Substitutions in an antibody Fv directed at an AhpC/TSA family protein

The target is an AhpC/TSA family protein from Chitinophaga ginsengisoli: MLISCNSTATNTNEIPDFNILLTDSSNFKTSSIPQGNPVAFVFFHPECDECQNETRDIINNIDKLKKINFYFISVASFKDIKSFKEQFGLTKYSNIVVGKDNMFSFPKFFEDANKIPFIAIFNRERKLKLILKGGFNADEVLEELKK

The starting antibody Fv is: VH: EVQLQESGPSLVKPSQTLSLTCSVTGDPITLHGWSWIRKFPGNKLEYMGYIDFSGDTSYHPSLKSRISITRDTSKNQYYLQLNSVTTEDTATYYCARRPYEYWGQGTSVTVSS VL: DIVLTQSPATLSVTPGDSVSLSCRASQSIEIFLHWYQQKSHESPRLLIKYASTLHSGIPSRFSGSGSGTDFTLSINSVETEDFGMYFCQQILQELYTFGGGTKLEIK

Structure prediction before any mutation:
Amino acid sequence: MLISCNSTATNTNEIPDFNILLTDSSNFKTSSIPQGNPVAFVFFHPECDECQNETRDIINNIDKLKKINFYFISVASFKDIKSFKEQFGLTKYSNIVVGKDNMFSFPKFFEDANKIPFIAIFNRERKLKLILKGGFNADEVLEELKK
Amino acid sequence: EVQLQESGPSLVKPSQTLSLTCSVTGDPITLHGWSWIRKFPGNKLEYMGYIDFSGDTSYHPSLKSRISITRDTSKNQYYLQLNSVTTEDTATYYCARRPYEYWGQGTSVTVSS
Amino acid sequence: DIVLTQSPATLSVTPGDSVSLSCRASQSIEIFLHWYQQKSHESPRLLIKYASTLHSGIPSRFSGSGSGTDFTLSINSVETEDFGMYFCQQILQELYTFGGGTKLEIK
């Protein structure tokens, strides 16, 4: 009779509702994310080596990933987040949004976000499909999203 | 492998400017943030400031009026300048790479008449 | 301004003992905390990154835990080379402030 009440994390199976402070200082609620496309939250630190490598992998494969809406979010300083966006030229990609999790909300929805980088991917039906802790692979992500 | 090495004077007189160089090998300095940190007698560490990917700086508020951090990307070096030093600036100075703080060996600086 | 408070200030132990060092943040820093060791006349050595991730090359007797405001560095079976200073560092905000340190010394 030992069913763990704390078992599998409080990883939400639906897109959580929280605020992102965008790099233009405007507020963006995740409830405003357009329906119909997969959504990926990328939880990162601007100067983390693994986070930078993962960002390069996403950019290098961006043509395959055009249908996925990426939300790069960090709790780091706003200055460092803006610098990261410029360092990687993320402004060029209409499907990439970069901002600050200014209320420290994201880790409350994902216990596994205790290590970075961390990616949570929701399918077109807005259901959690994939969690990645580094090792982003575009072809594997796309294959999982078809299922 | 990243390696950092501080260089500069070991003795500086009060009211003068302390100038240190950090020479970096193994990584281009344009890909990371780089910091200056010092350890006072008594083993207290103070984060003095840093220069980020883009060349923007941030400084400890207590030092803001007299500190400058700059870089030369062609030499893969960055620099500390601390104006108007006093004996309270006597410390071991370290350069380090953010955020994991890969550290140089440190250089001991004494401020004395 | 984020203040890190380390306790105890000094911890006296015999080699072979297991110990825990505490770091408390004045506000939540989530997992954005590093642990360093510094021996006399050496530069700081990164032990644990992001609260719980063991840095490459660090012995497995070191471990870190915690999130939010309360963090612990644990050393299982202290060895003679482990004596020295231990610092926590927050890496959430711009200036990555340090705790005041814990001195681990031989009893």

Binder residues carry H: or L: for the heavy or light chain, target residues have no prefix, and numbering is sequential along each chain. The heavy chain faces a polar part of the site, comprising loop residue Glu47 and helical residues Asp49, Lys79, Asp80, Ser83 and Gln87. The light chain covers a more hydrophobic patch around His45, Val75, Phe104 and Ile116. All structures and binding outcomes described here are computed, and none has been measured.

1. The first variant carries H:P99N in CDR-H3, where the proline rests against Glu47. Predicted affinity is much higher than for the starting design, and this variant becomes the parent, the best design so far and the base for further substitutions. The asparagine keeps the packing and hydrogen-bonds to the Glu47 backbone, while H:Asp56 gains a salt bridge with Lys79. Hydrogen bonding unavailable to proline, and perhaps a freer backbone, may seat the loop better.

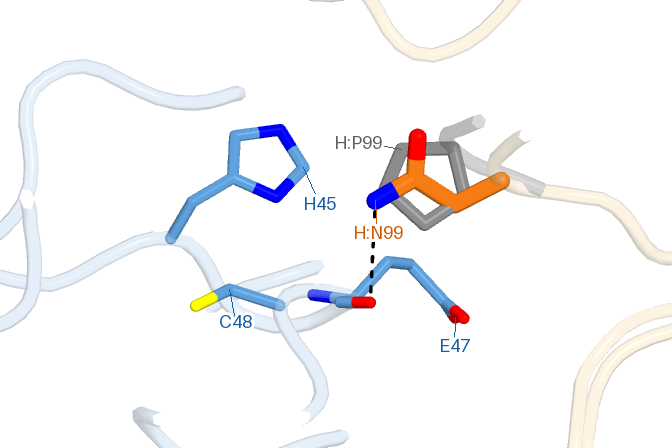
H:P99N beside His45, Glu47 and Cys48, with the old side chain gray, the new one orange and target residues blue. Dashes in these pictures mark polar contacts in a single prediction; the text counts only contacts that most of the models share.

2. H:H32N replaces a CDR-H1 histidine that only grazes Asp49. The variant scores far below the parent and is discarded. It cannot be placed reliably on the target. So faint a contact does not explain the loss, though the histidine may support the surrounding loops.

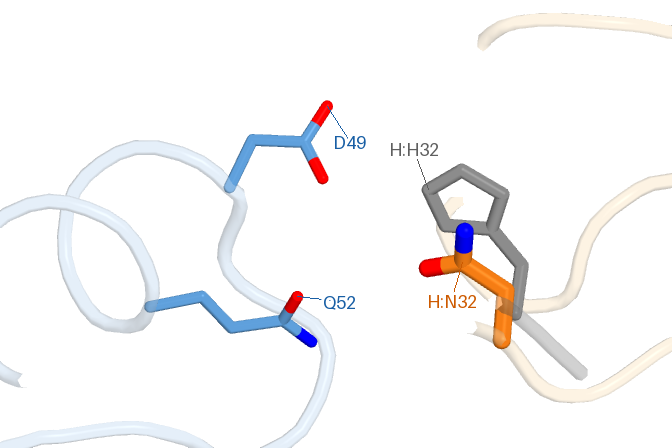
H:H32N near Asp49 and Gln52.

3. In CDR-H2, H:D52T removes an aspartate that hydrogen-bonds to Ser83. Predicted affinity is much lower, so the parent stands. Threonine merely lies against Ser83, and the salt bridge from H:Asp56 to Lys79 disappears, suggesting that the carboxylate helps position this loop along the helix.

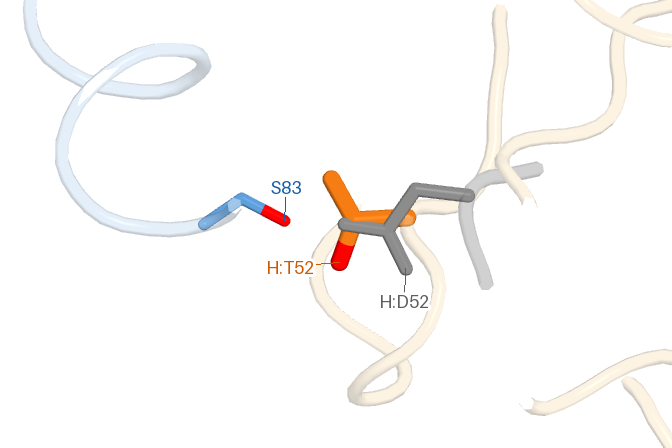
H:D52T next to Ser83.

4. L:F32H alters a CDR-L1 phenylalanine in contact with His45, Val75 and Ile116. This variant also scores far below the parent. Histidine retains His45 and Val75 but loses Ile116, and the backbone hydrogen bond between L:Leu92 and Ser77 breaks. A polar ring probably suits this largely nonpolar patch poorly.

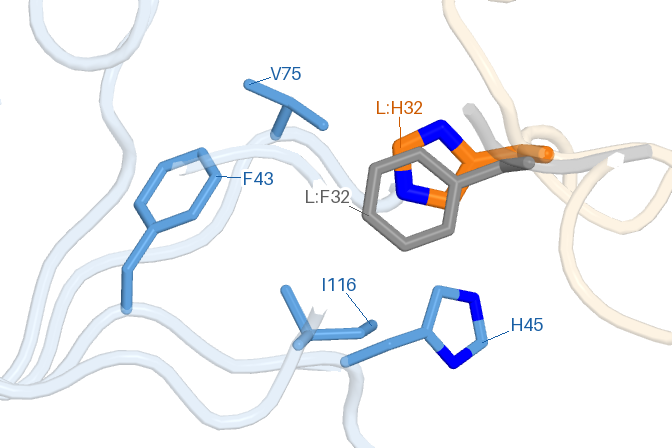
L:F32H among Phe43, His45, Val75 and Ile116.

5. H:F53R exchanges the CDR-H2 phenylalanine lying across Ser83, Glu86 and Gln87 for arginine. The result is a much lower predicted affinity, and phenylalanine stays. Arginine forms a salt bridge with Glu47 and hydrogen bonds to Gln87 and the Pro46 backbone, but its neighbours lose their bonds to Ser83 and Lys79. Reaching the new partners seems to disturb the rest of the loop.

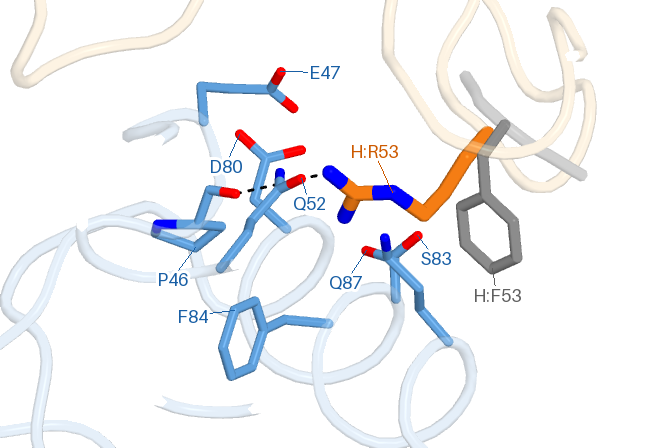
H:F53R with Pro46, Glu47, Ser83 and Gln87 among the surrounding residues.

6. H:E101I changes a CDR-H3 glutamate that has no consistent contact with the target. Predicted affinity is essentially unchanged, and the parent is retained. Isoleucine just brushes Asp49, so the position probably contributes little to the interface.

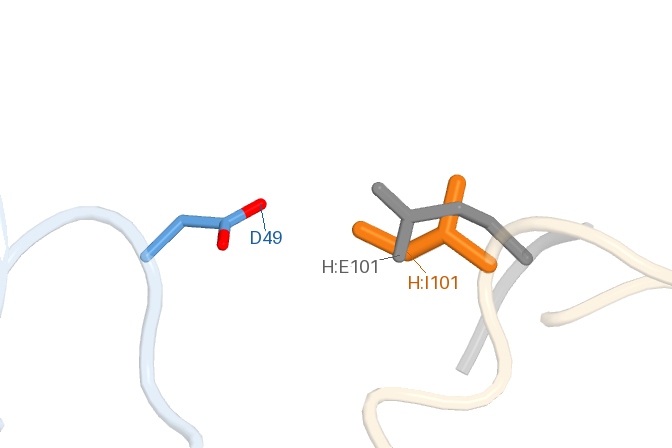
H:E101I near Asp49.

7. H:N99P/L:E30S restores proline in place of the asparagine bonded to Glu47 and shortens a CDR-L1 glutamate that touches Pro107. The pair scores far below the parent and is dropped. The hydrogen bond to Glu47 is gone, as are salt bridges to Lys79, and serine only skims the hydrophobic patch. Given variant 1, the reversion could account for the loss, leaving the serine's own effect unknown.

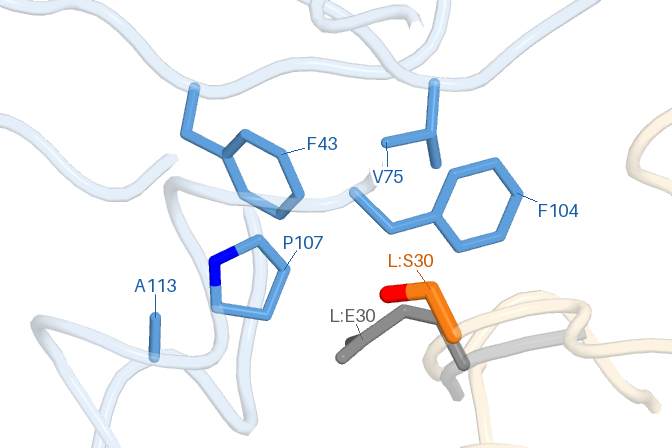
L:E30S near Phe43, Val75, Phe104 and Pro107.

8. H:Y100K puts lysine where a CDR-H3 tyrosine leans on Asp49. Predicted affinity is lower, and tyrosine is kept. Lysine preserves the packing and adds a salt bridge to Asp49, so the contacts do not explain the decline. Possibly the ion pair fails to repay the cost of stripping water from the charges.

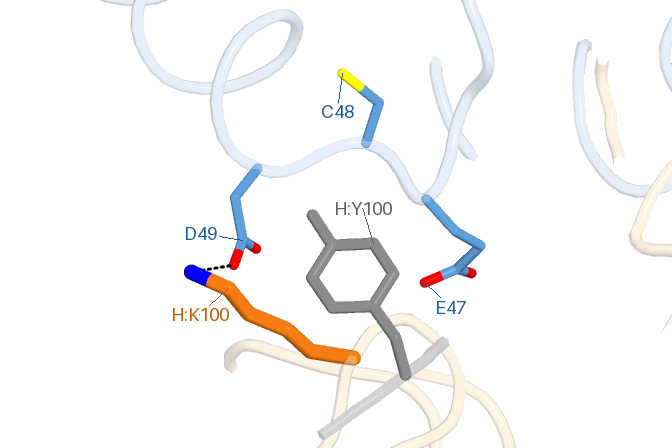
H:Y100K beside Glu47, Cys48 and Asp49.

9. H:D52I/H:F53N replaces both the aspartate bonded to Ser83 and the ring covering Ser83, Glu86 and Gln87. The variant falls far below the parent. Isoleucine touches Lys79 and asparagine takes over the hydrogen bond to Ser83, but the ring's packing and the H:Asp56 salt bridge are lost. Either substitution could be responsible, since each position has proved sensitive alone.

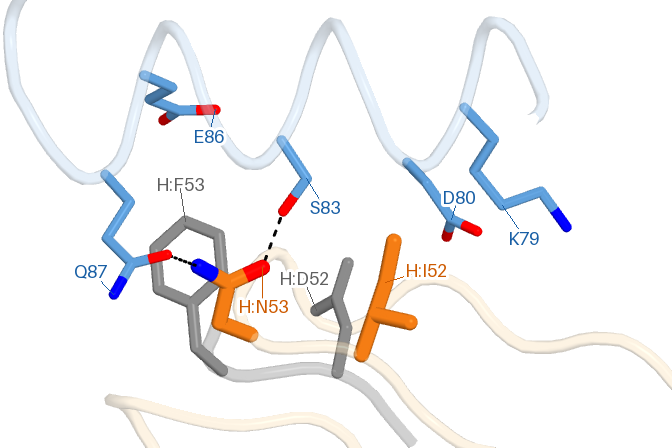
H:D52I/H:F53N facing Lys79, Asp80, Ser83, Glu86 and Gln87.

10. H:R98Y substitutes tyrosine for the CDR-H3 arginine that forms salt bridges with Glu47 and Asp80. Predicted affinity is far lower than the parent's, and no dependable bound arrangement emerges. A neutral ring cannot balance these carboxylates, so the arginine is likely an electrostatic anchor.

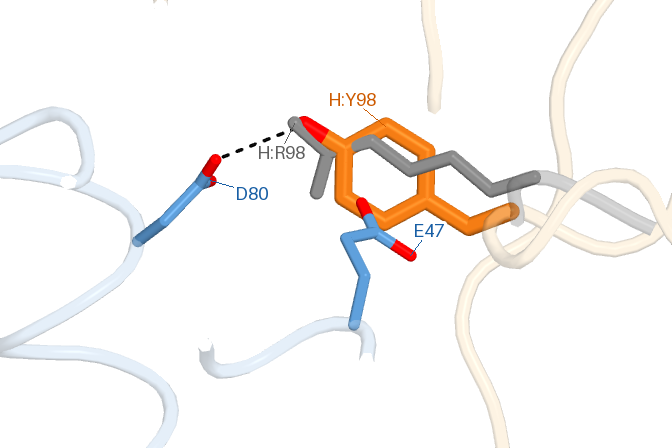
H:R98Y with Glu47 and Asp80.

11. H:S58W enlarges a CDR-H2 serine that, in the parent, makes only glancing contact with Lys79. The variant scores far below the parent and is set aside. Tryptophan presses against Lys79, which loses its salt bridge with H:Asp56 and its hydrogen bond to the H:Thr57 backbone. The bulky ring appears to crowd the lysine away from its polar partners.

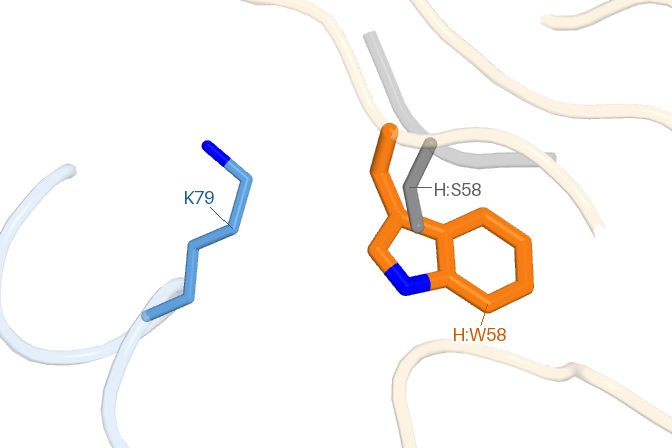
H:S58W beside Lys79.

12. H:Y50A/L:Y50V shrinks a CDR-H2 tyrosine that lightly touches Lys79 and Asp80 and a CDR-L2 tyrosine that sits on Ile116. Predicted affinity is much lower, and both tyrosines stay. The modelled complex is too uncertain for contacts to be assigned. Removing the rings may leave gaps in the binding surface, but their separate effects are unresolved.

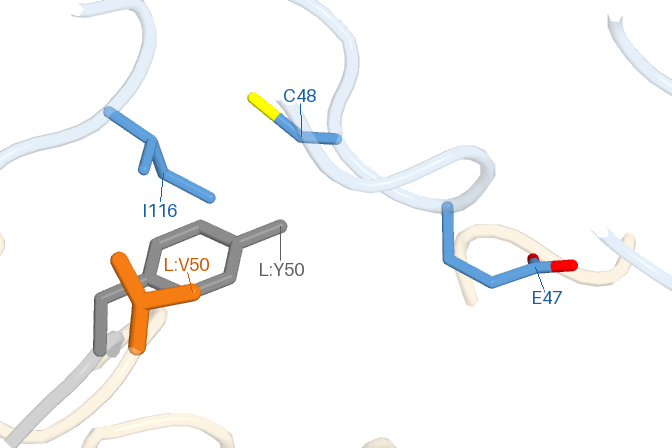
L:Y50V near Glu47, Cys48 and Ile116.

13. In CDR-L3, L:L92I changes a leucine that contacts Val75 and shares a backbone hydrogen bond with Ser77. This variant scores above the parent and replaces it. Isoleucine keeps both interactions and also reaches Phe104, while L:Tyr96 gains a hydrogen bond to Asp80. Its different branching may fit the hydrophobic patch well enough to offset the accompanying loss of contact between H:Asn99 and Glu47.

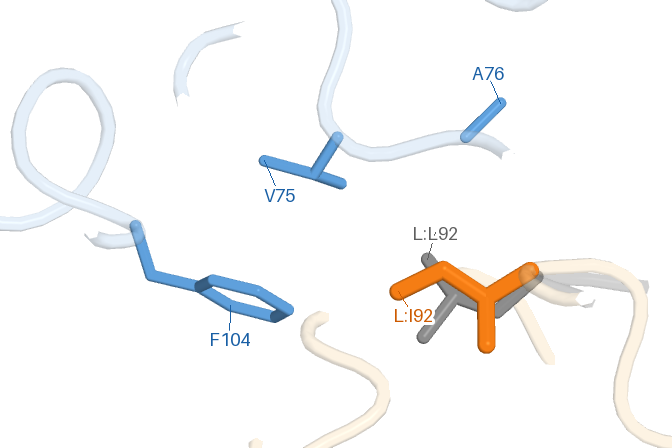
L:L92I beside Val75, Ala76 and Phe104.

14. H:F53W/H:R98I enlarges the ring on Ser83, Glu86 and Gln87 and replaces the arginine paired with Glu47 and Asp80. Relative to the new parent, predicted affinity is much lower, and neither substitution is kept. Tryptophan still covers Glu86 and Gln87 and hydrogen-bonds to Ser83, whereas isoleucine touches Glu47 but can form no salt bridge. The missing charge is the likelier cause in view of variant 10, although tryptophan is not tested alone.

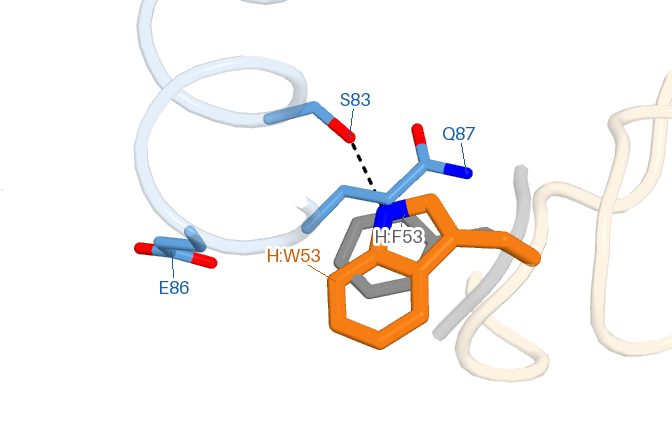
H:F53W against Ser83, Glu86 and Gln87.

15. L:I31F/L:F32L alters adjacent CDR-L1 residues, an isoleucine touching Asn114 and the phenylalanine now contacting Phe43, His45, Val75 and Ile116. Predicted affinity is higher, and both substitutions are carried forward. L:Phe31 spans Phe43, Asn114 and Ile116, L:Leu32 meets His45, Val75 and Ala76, and H:Asn99 regains its contacts with Glu47. The pair plausibly covers the patch better while staying nonpolar, though neither substitution can be credited separately.

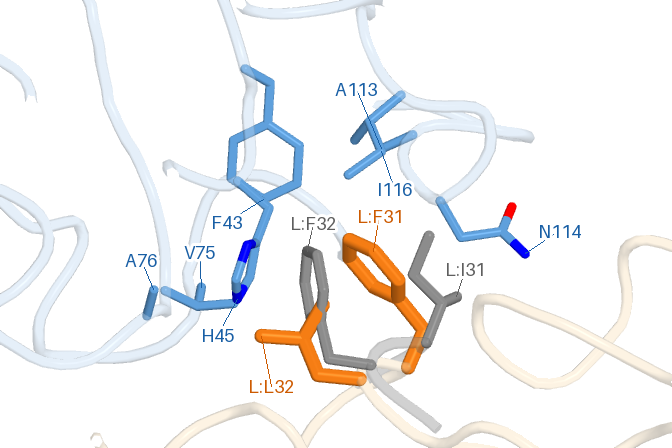
L:I31F/L:F32L among Phe43, His45, Val75, Ala76, Asn114 and Ile116.

The best design overall, H:P99N/L:I31F/L:F32L/L:L92I, scores far above the starting Fv and has the sequence: VH: EVQLQESGPSLVKPSQTLSLTCSVTGDPITLHGWSWIRKFPGNKLEYMGYIDFSGDTSYHPSLKSRISITRDTSKNQYYLQLNSVTTEDTATYYCARRNYEYWGQGTSVTVSS VL: DIVLTQSPATLSVTPGDSVSLSCRASQSIEFLLHWYQQKSHESPRLLIKYASTLHSGIPSRFSGSGSGTDFTLSINSVETEDFGMYFCQQIIQELYTFGGGTKLEIK

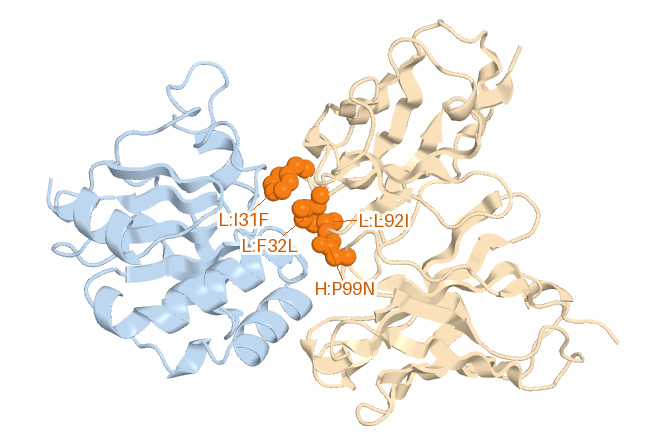
The final complex, with the target pale blue, the binder pale orange and side chains that differ from the start as orange spheres.

On the polar side of this target, the predictions favor precisely placed charges and hydrogen bonds. H:Arg98 bridges Glu47 and Asp80, asparagine is preferred to proline at H:99, and H:Asp52 and aromatic H:Phe53 hold the helix around Ser83. Further salt bridges, not tested by substitution, join H:Arg97 to Asp49, L:Lys49 to Glu50, and H:Asp56 and L:Glu94 to Lys79. Over Phe43, Val75, Phe104 and Ile116, the predictions favor nonpolar side chains of suitable shape: phenylalanine at L:31 together with leucine at L:32, and isoleucine at L:92.

They disfavor neutralizing H:98, placing a polar ring at L:32, adding bulk at H:58, replacing H:His32 with asparagine, and shrinking H:Tyr50 and L:Tyr50 together. An extra salt bridge is not sufficient in itself, since trading the aromatic ring at H:53 or H:100 for a positive charge creates one and still lowers predicted affinity.